Nanobody substitutions against a DUF6984 domain-containing protein

The target is a DUF6984 domain-containing protein from Gammaproteobacteria, or possibly one domain of it: MHLLFILEFKHMKDLRSPSQTENAILNILASHEFPGNIEIKNQLNNCKVRTIDKDGSIEIKINADKKRANVKERIPVEAKLETDTYPIYFLLHVIDGYAVELEVYKADSSGYDHINKIENLSKLHVFA

The starting nanobody, numbered sequentially along its chain rather than by an antibody scheme, is: EVQLVESGGGLVQAGGSLRLSCVASGITIKNHRNAWYRQPPGNERDWVATIYRSRKDYADSVKGRFTVSRDNAKNTLYLQMNSLEPEDTATYYCWDYRNKIWGQGTLVTVSS

Predicted starting complex, target first:
């Protein structure tokens, strides 16, 4: 069995569809205006994800039939959620024109699983 | 070998200033999320400041007095501490979130 095929098979078994909240955050980010955002938004339709850390950051796998976006910046868009202590940040990573990760962290590194604890998505402040 | 090494600690009078350095080796920290923490004598380690790309965040207790920065050419993280208070007395550590490594710490003592 070819090594590349084995790695792809293992990767597919660990992937899942994004949660409702994860999809909402990704759509909010990709709907913000930045060069290449339309292609990124299309990529994120029916993508697969995997949680990669305690904060709820996710790796993103884009379907092979999706077009490369003309995005020059690694992090073309991000969001900030104010809390009663320190803010939580959401960063969309794009490499070689494909969305690859939604990074999530709280400024002081406290807490965990921040995506599932969001009470009101309208409080996200999006900027590019 | 991957290391973070802090320096620049020492004894300073209240109201004074110090600049701490954290030199990284074995990794390039340019695009990393890095932080300063401090541990006052007999207490738990507390977050001080975080830098990620151009974004900087500060604990309320140090905001306006401390500045975190990074020199990518020197692979070095800095903490400029102004208007120091006795409550700032602690061992200061740098932290790299990607590699999950701490430095050894540098002691800052602020006398009244």
């Amino acid at each position: 069995m070819h090594l590349l095929f084995i790695l792809e098979f293992k990767h597919m078994k660990d992937l899942r569809s994004p949660s409702q909240t994860e999809n909402a955050i990704l759509n909010i980010l990709a709907s913000h205006e930045f060069p290449g955002n339309i292609e990124i938004k299309n990529q994120l339709n029916n993508c697969k994800v995997r949680t990669i850390d305690k904060d709820g950051s996710i790796e993103i796998k884009i379907n092979a039939d999706k077009k490369r976006a003309n995005v020059k910046e690694r992090i073309p868009v991000e969001a900030k959620l104010e809390t009663d202590t320190y803010p939580i940040y959401f960063l969309l990573h794009v490499i070689d024109g494909y969305a690859v990760e939604l990074e999530v962290y709280k400024a002081d590194s406290s807490g965990y699983d921040h995506i599932n604890k969001i009470e009101n998505l309208s409080k996200l402040h999006v900027f590019a | 070998e991957v290391q973070l090494v802090e320096s620049g600690g020492g004894l300073v009078q209240a109201g004074g200033s110090l600049r701490l350095s954290c030199v990284a080796s074995g990794i390039t920290i340019k695009n990393h999320r890095n932080a300063w923490y401090r541990q006052p004598p007999g207490n738990e380690r507390d977050w001080v400041a975080t830098i990620y790309r151009s974004r900087k965040d500060y604990a309320d207790s140090v905001k306006g007095r401390f500045t975190v920065s990074r020199d990518n050419a020197k692979n070095t993280l800095y903490l400029q501490m102004n208007s120091l208070e006795p409550e700032d007395t602690a061992t200061y550590y740098c932290w790299d979130y990607r590699n999950k490594i701490w430095g050894q710490g540098t002691l800052v003592t602020v006398s009244s």

All structures here are computed, and every outcome comes from comparing predicted interfaces rather than from measurement.

Round 1. What happens when the starting binder, our first incumbent, receives Y52→T in CDR2? Prediction: it binds far more weakly. Y52 lies against the target's L91, E103 and Y105 and hydrogen-bonds to E103, whereas the T52 variant has no reliable docked position. Threonine keeps a hydroxyl but is probably too short to cover the surface that the ring spans. The incumbent stays.

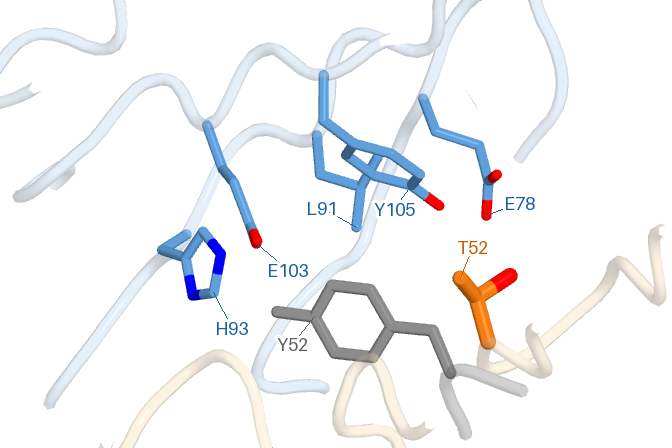
Y52→T is shown near target L91, E103 and Y105, with the old side chain gray, the new one orange and target residues blue. Each close-up shows one of several predicted models, with close polar atoms joined by dashes; the description keeps to bonds found in a majority of the models.

Round 2. How does the binder fare with T28→D in CDR1, D57→H in CDR2 and Y97→R in CDR3? Prediction: it scores far above the incumbent and replaces it. Binder Y97 touches and hydrogen-bonds to target S109; R97 instead forms salt bridges with target D53, E101 and E103 and a hydrogen bond to target S57. Binder H57 keeps the aspartate's packing on target Y89 and A107 without its hydrogen bond, and position 28 makes no lasting contact either way. A positive charge meeting an acidic patch is a plausible explanation, though the three substitutions are not tested separately.

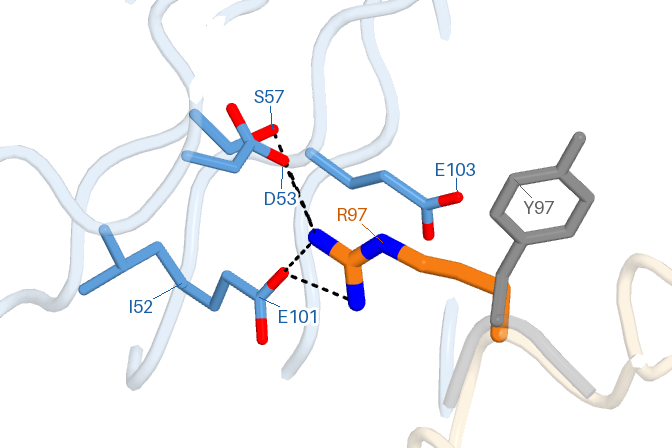
Y97→R is shown with target D53, S57, E101 and E103, the old binder laid onto the new pose.

Round 3. What follows from R33→S in CDR1 together with R98→K in CDR3? Prediction: the pair is very damaging, and neither is kept. S33 retains the arginine's contact with target Y105 but not its salt bridge to E103. K98, like R98, sits near the positive target R74, and it gains a salt bridge to E101. Other contacts shift in both directions, so they do not clearly explain the size of the drop.

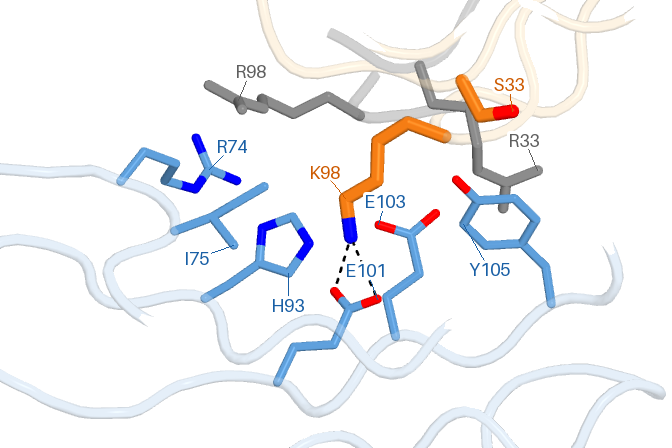
R33→S and R98→K are shown with target R74, E101, E103 and Y105.

Round 4. What about R33→K in CDR1 with R53→V in CDR2? Prediction: binding is much weaker, so the incumbent stands. Binder R33 and R53 form salt bridges with target E103 and E78, respectively, and the variant cannot be placed on the target with confidence. Lysine preserves a charge that valine does not, which makes position 53 a reasonable suspect, but either substitution could be responsible.

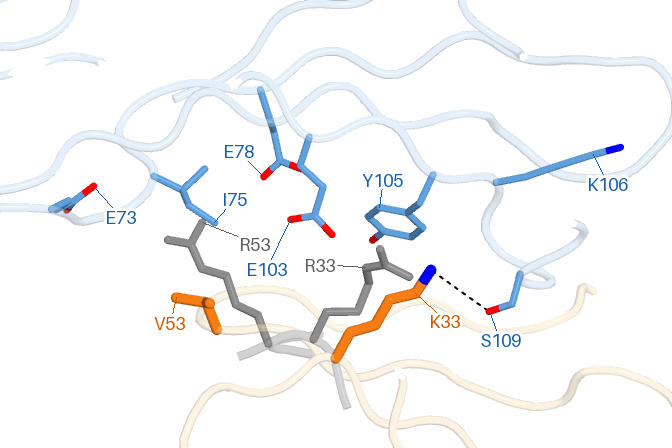
R33→K and R53→V are shown with target I75, E78, E103 and Y105.

Round 5. Where do R33→V in CDR1 and R55→N in CDR2 leave the design? Prediction: it binds more tightly and becomes the incumbent. V33 gives up the salt bridge to target E103 but still rests on Y105. Binder N55 trades a salt bridge with target E78 for a hydrogen bond, keeps its contact with Y89 and loses a hydrogen bond to Y105. Meanwhile, binder W47 and T50 gain hydrogen bonds to the backbone of target A107. Smaller side chains may let this face settle better, and the two lost salt bridges appear dispensable.

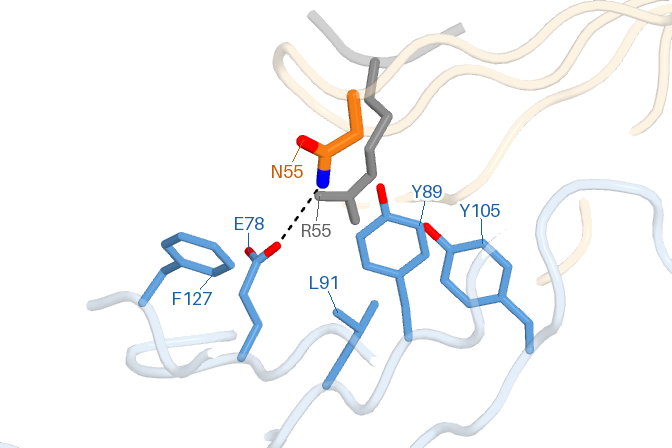
R55→N is shown with target E78, Y89 and Y105.

Round 6. What is the effect of N31→T in CDR1 plus H57→W and Y58→F in CDR2? Prediction: the variant scores far below the incumbent and is dropped. T31 loses the asparagine's contact with target R74 and only grazes I75. Binder W57 extends its packing to target Y86 but lacks the histidine's hydrogen bond to Y89, while F58 keeps the backbone bond to Y86. Binder W47, R53 and N55 each lose a hydrogen bond too. The bulky tryptophan may unsettle the interface, though it is not tested alone.

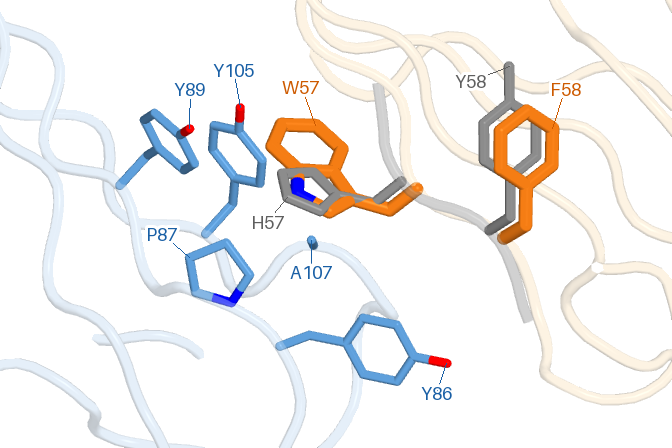
H57→W and Y58→F are shown with target Y86, P87, Y89 and A107.

Round 7. How does R97→L in CDR3 compare? Prediction: it is very harmful, and R97 remains. In the incumbent, this arginine forms salt bridges with target D53, D55 and E103, lies against E103 and Y105, and hydrogen-bonds to the V104 backbone. With leucine, no dependable pose emerges. A purely hydrocarbon side chain can neither pair with the acids nor donate a hydrogen bond, which likely accounts for the loss.

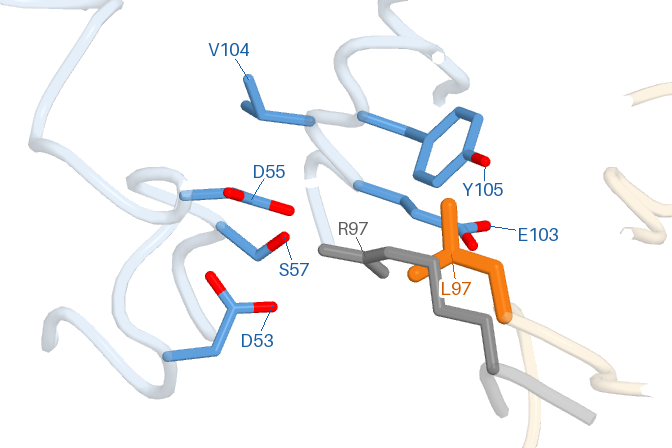
R97→L is shown with target D53, D55, E103, V104 and Y105.

Round 8. Does I29→F in CDR1 make a difference? Prediction: it is tolerated, scoring about level with the incumbent, which keeps I29. Neither side chain makes a consistent contact with the target, so the larger ring presumably has nothing there to grip or disturb.

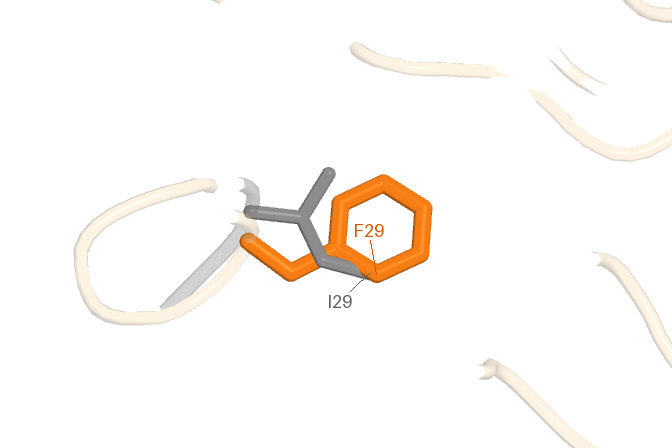
I29→F is shown, with no target residue close enough to be drawn.

Round 9. What does Y52→F in CDR2 do? Prediction: it is advantageous, giving a new incumbent. By this stage, binder Y52 rests on target I75 and L91 and makes no hydrogen bond to the target. F52 keeps both contacts and adds packing against E78. Read alongside round 1, this suggests that the ring is the useful part, and that an unpaired hydroxyl is a burden beside these nonpolar side chains.

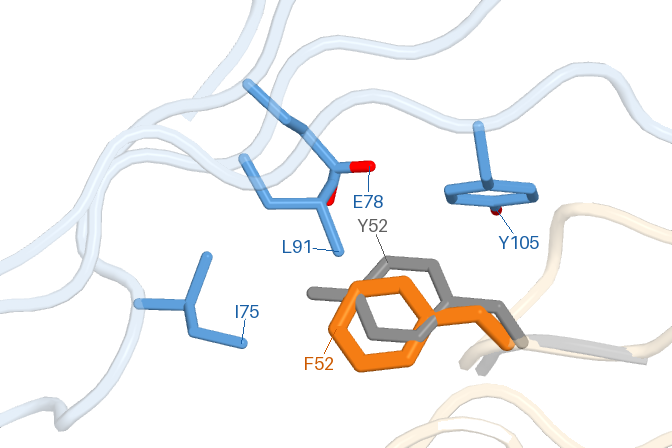
Y52→F is shown with target I75, E78 and L91.

Round 10. And what of Y58→F, also in CDR2? Prediction: it is harmless, with binding essentially unchanged, and the incumbent retains Y58. Both residues hydrogen-bond to target Y86 through their own backbone, so the side-chain hydroxyl plays no part in that contact. This also makes Y58→F an unlikely cause of the drop in round 6.

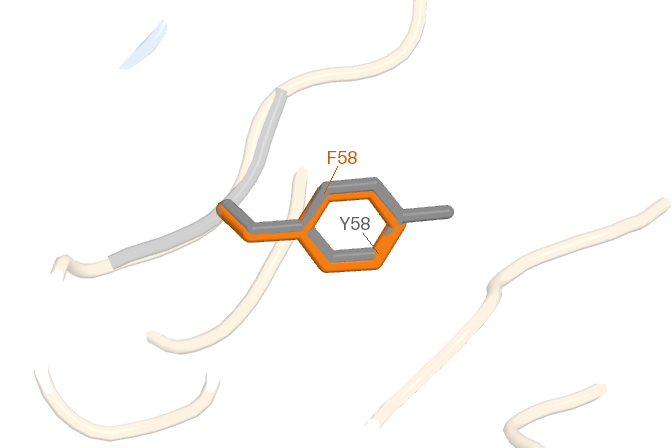
Y58→F is shown, with no target residue near enough to appear.

Round 11. What if Y58→F is combined with T50→D in the same loop? Prediction: binding is far weaker, and both are discarded. Binder T50 hydrogen-bonds to the backbone of target A107; D50 instead bonds to Y105 and presses against Y105 and A107. F58 keeps its backbone bond, but binder D60 loses its hydrogen bonds to target Y86. Since Y58→F alone is neutral, T50→D is the likely cause. An ionized aspartate cannot donate a hydrogen bond as threonine does, and its charge may be costly to bury.

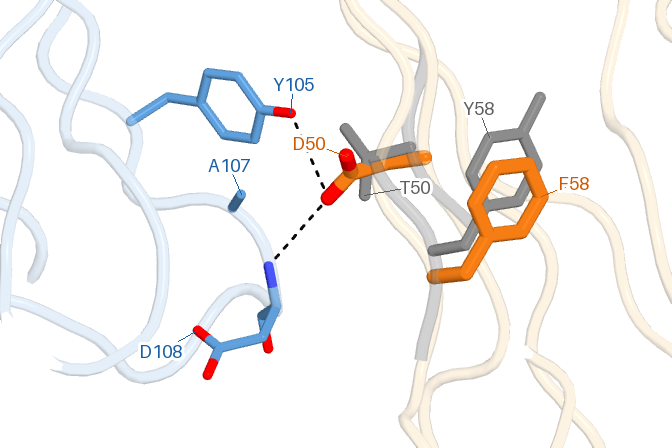
T50→D and Y58→F are shown with target Y105, A107 and D108.

Round 12. How does the binder respond to R97→M in CDR3? Prediction: it scores far below the incumbent, which stays. Methionine still reaches target Y105, but the salt bridges to target D53, D55 and E103 and the hydrogen bond to the V104 backbone all disappear. Length and flexibility seem unable to stand in for arginine's charged tip.

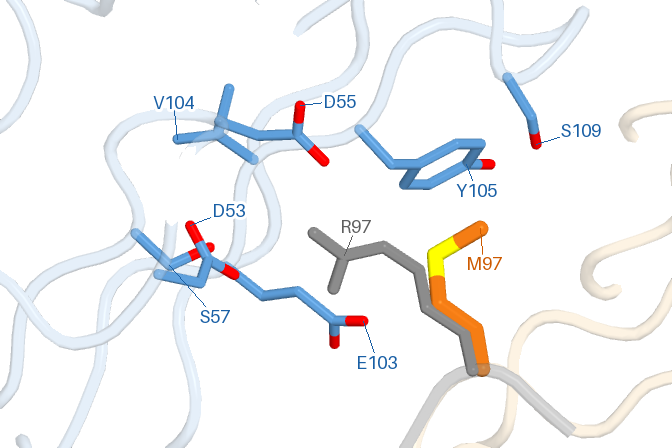
R97→M is shown with target D53, D55, E103, V104 and Y105.

Round 13. What comes of N55→H in CDR2? Prediction: it is tolerated without a clear gain, so N55 is kept. Histidine preserves the hydrogen bond to target E78 and the packing on Y89. It also reaches target F127, while binder F52 loses touch with E78. Either polar side chain appears able to do this job, and the contacts gained and lost may offset each other.

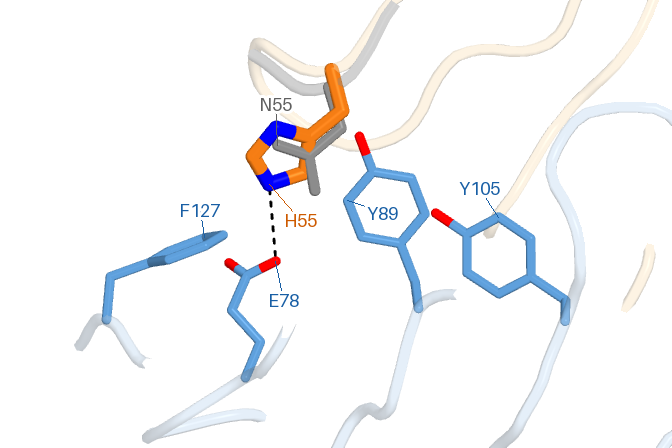
N55→H is shown with target E78, Y89 and F127.

Round 14. How do H57→F in CDR2 and R97→N in CDR3 perform together? Prediction: the pair is highly damaging, and the incumbent holds. Binder F57 packs on target P87, Y89 and A107 as histidine does, but cannot hydrogen-bond to Y89. N97 reduces the arginine's network to a hydrogen bond with target E103, and a new salt bridge from binder K100 to target D53 does not make up the difference. Given rounds 7 and 12, losing R97 could be enough, leaving the effect of F57 uncertain.

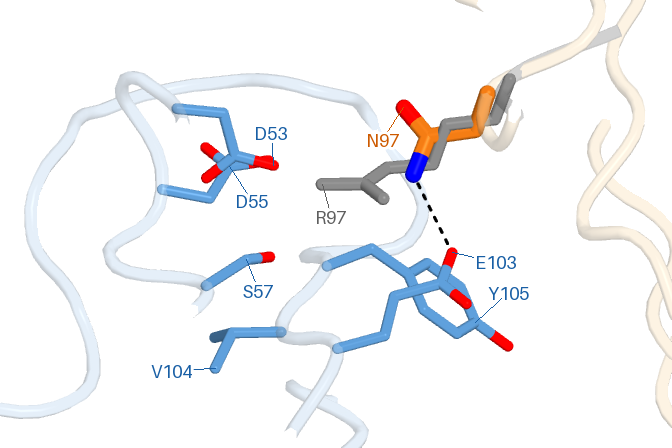
R97→N is shown with target D53, D55, E103 and V104.

Round 15. What results from N31→D in CDR1 with F52→Y in CDR2? Prediction: the variant binds more weakly and is set aside. D31 only brushes target R74 and I75, so the opposite charges yield no salt bridge, and the asparagine's packing on R74 fades. Y52 keeps target I75 and L91 but loses E78. Restoring the hydroxyl reverses round 9 and could explain the decline without any contribution from D31.

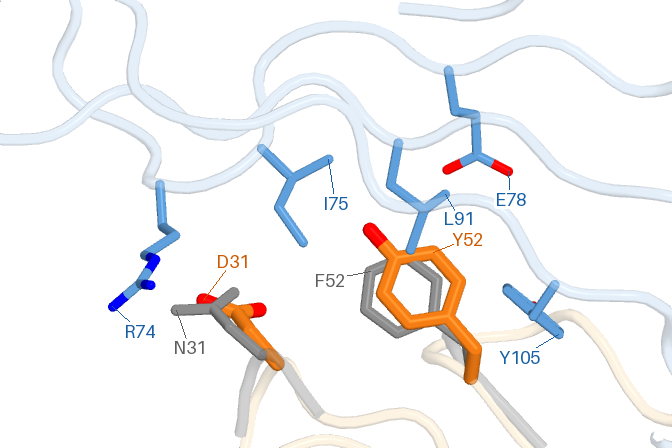
N31→D and F52→Y are shown with target R74, I75, E78 and L91.

Round 16. What happens with the CDR2 neighbors F52→L and R53→S? Prediction: binding is much weaker, and neither is adopted. L52 touches target Y89 in place of I75, E78 and L91. Binder R53 packs on target I75, hydrogen-bonds to its backbone and forms a salt bridge with E78, whereas S53 hardly reaches either residue. Shortening both side chains probably loosens the loop's hold on this patch, although their shares cannot be separated.

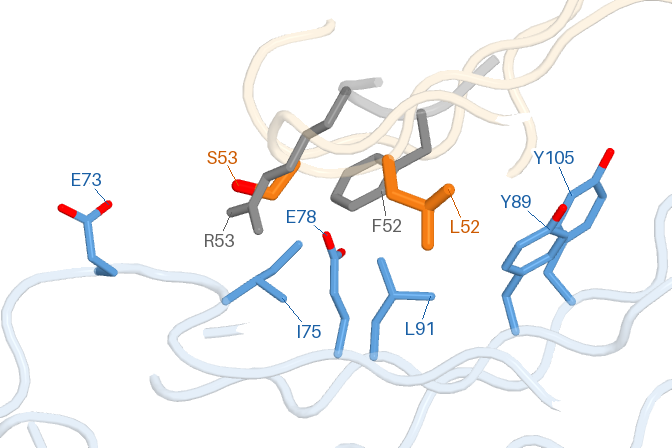
F52→L and R53→S are shown with target I75, E78, Y89 and L91.

Round 17. How do N31→Y and V33→N in CDR1 fare alongside R97→K in CDR3? Prediction: they score far below the incumbent and are not kept. Y31 adds target I75 to the contact with R74, and N33, like valine, rests on Y105. K97 retains Y105 and the salt bridges to target D53 and D55, but loses E103 and the V104 backbone. Lysine's single amino group may bridge fewer partners than arginine's broad guanidinium, though the CDR1 substitutions could also contribute.

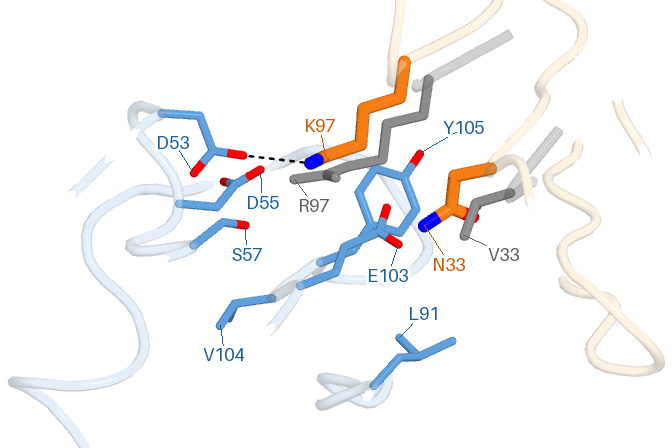
V33→N and R97→K are shown with target D53, D55, E103, V104 and Y105.

The best design is the incumbent from round 9, which carries T28→D, R33→V, Y52→F, R55→N, D57→H and Y97→R. Its modelled interface is confident, and it is predicted to bind far more tightly than the starting nanobody: EVQLVESGGGLVQAGGSLRLSCVASGIDIKNHVNAWYRQPPGNERDWVATIFRSNKHYADSVKGRFTVSRDNAKNTLYLQMNSLEPEDTATYYCWDRRNKIWGQGTLVTVSS

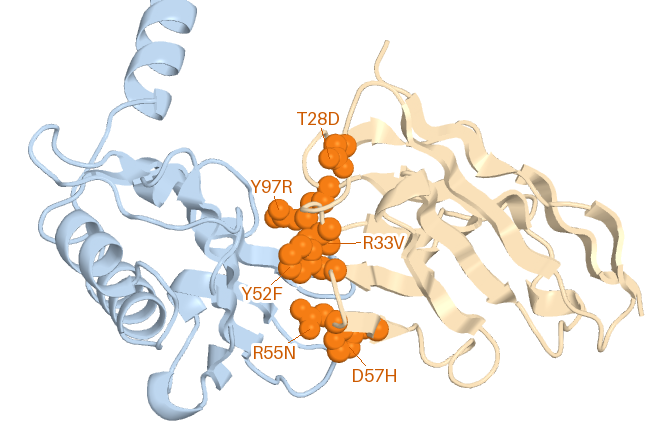
The final complex is shown with the target pale blue, the binder pale orange and the side chains that differ from the start as orange spheres.

What does this target want from a binder? The predictions most clearly favor arginine at binder position 97, facing the target's acidic D53, D55 and E103 and the V104 backbone. They also favor an aromatic ring at binder 52 against target I75 and L91, preferably phenylalanine, and threonine at binder 50 to hydrogen-bond with the target's A107 backbone. At binder 55, asparagine and histidine serve about equally as partners for target E78.

Support is less direct, coming from combined substitutions, for binder R53 against target I75 and E78, binder V33 on target Y105, and binder H57 beside target P87, Y89 and A107. Framework residues W47 and D60, which are never varied, hold the target's Y86 and, in the case of W47, A107 and D108. Binder positions 29 and 58 accept phenylalanine without predicted benefit.

The predictions argue against nonpolar replacements at binder 97, a small side chain at 52 and an acid at 50. They favor side chains matched in size and hydrogen bonding to each patch over simply adding salt bridges.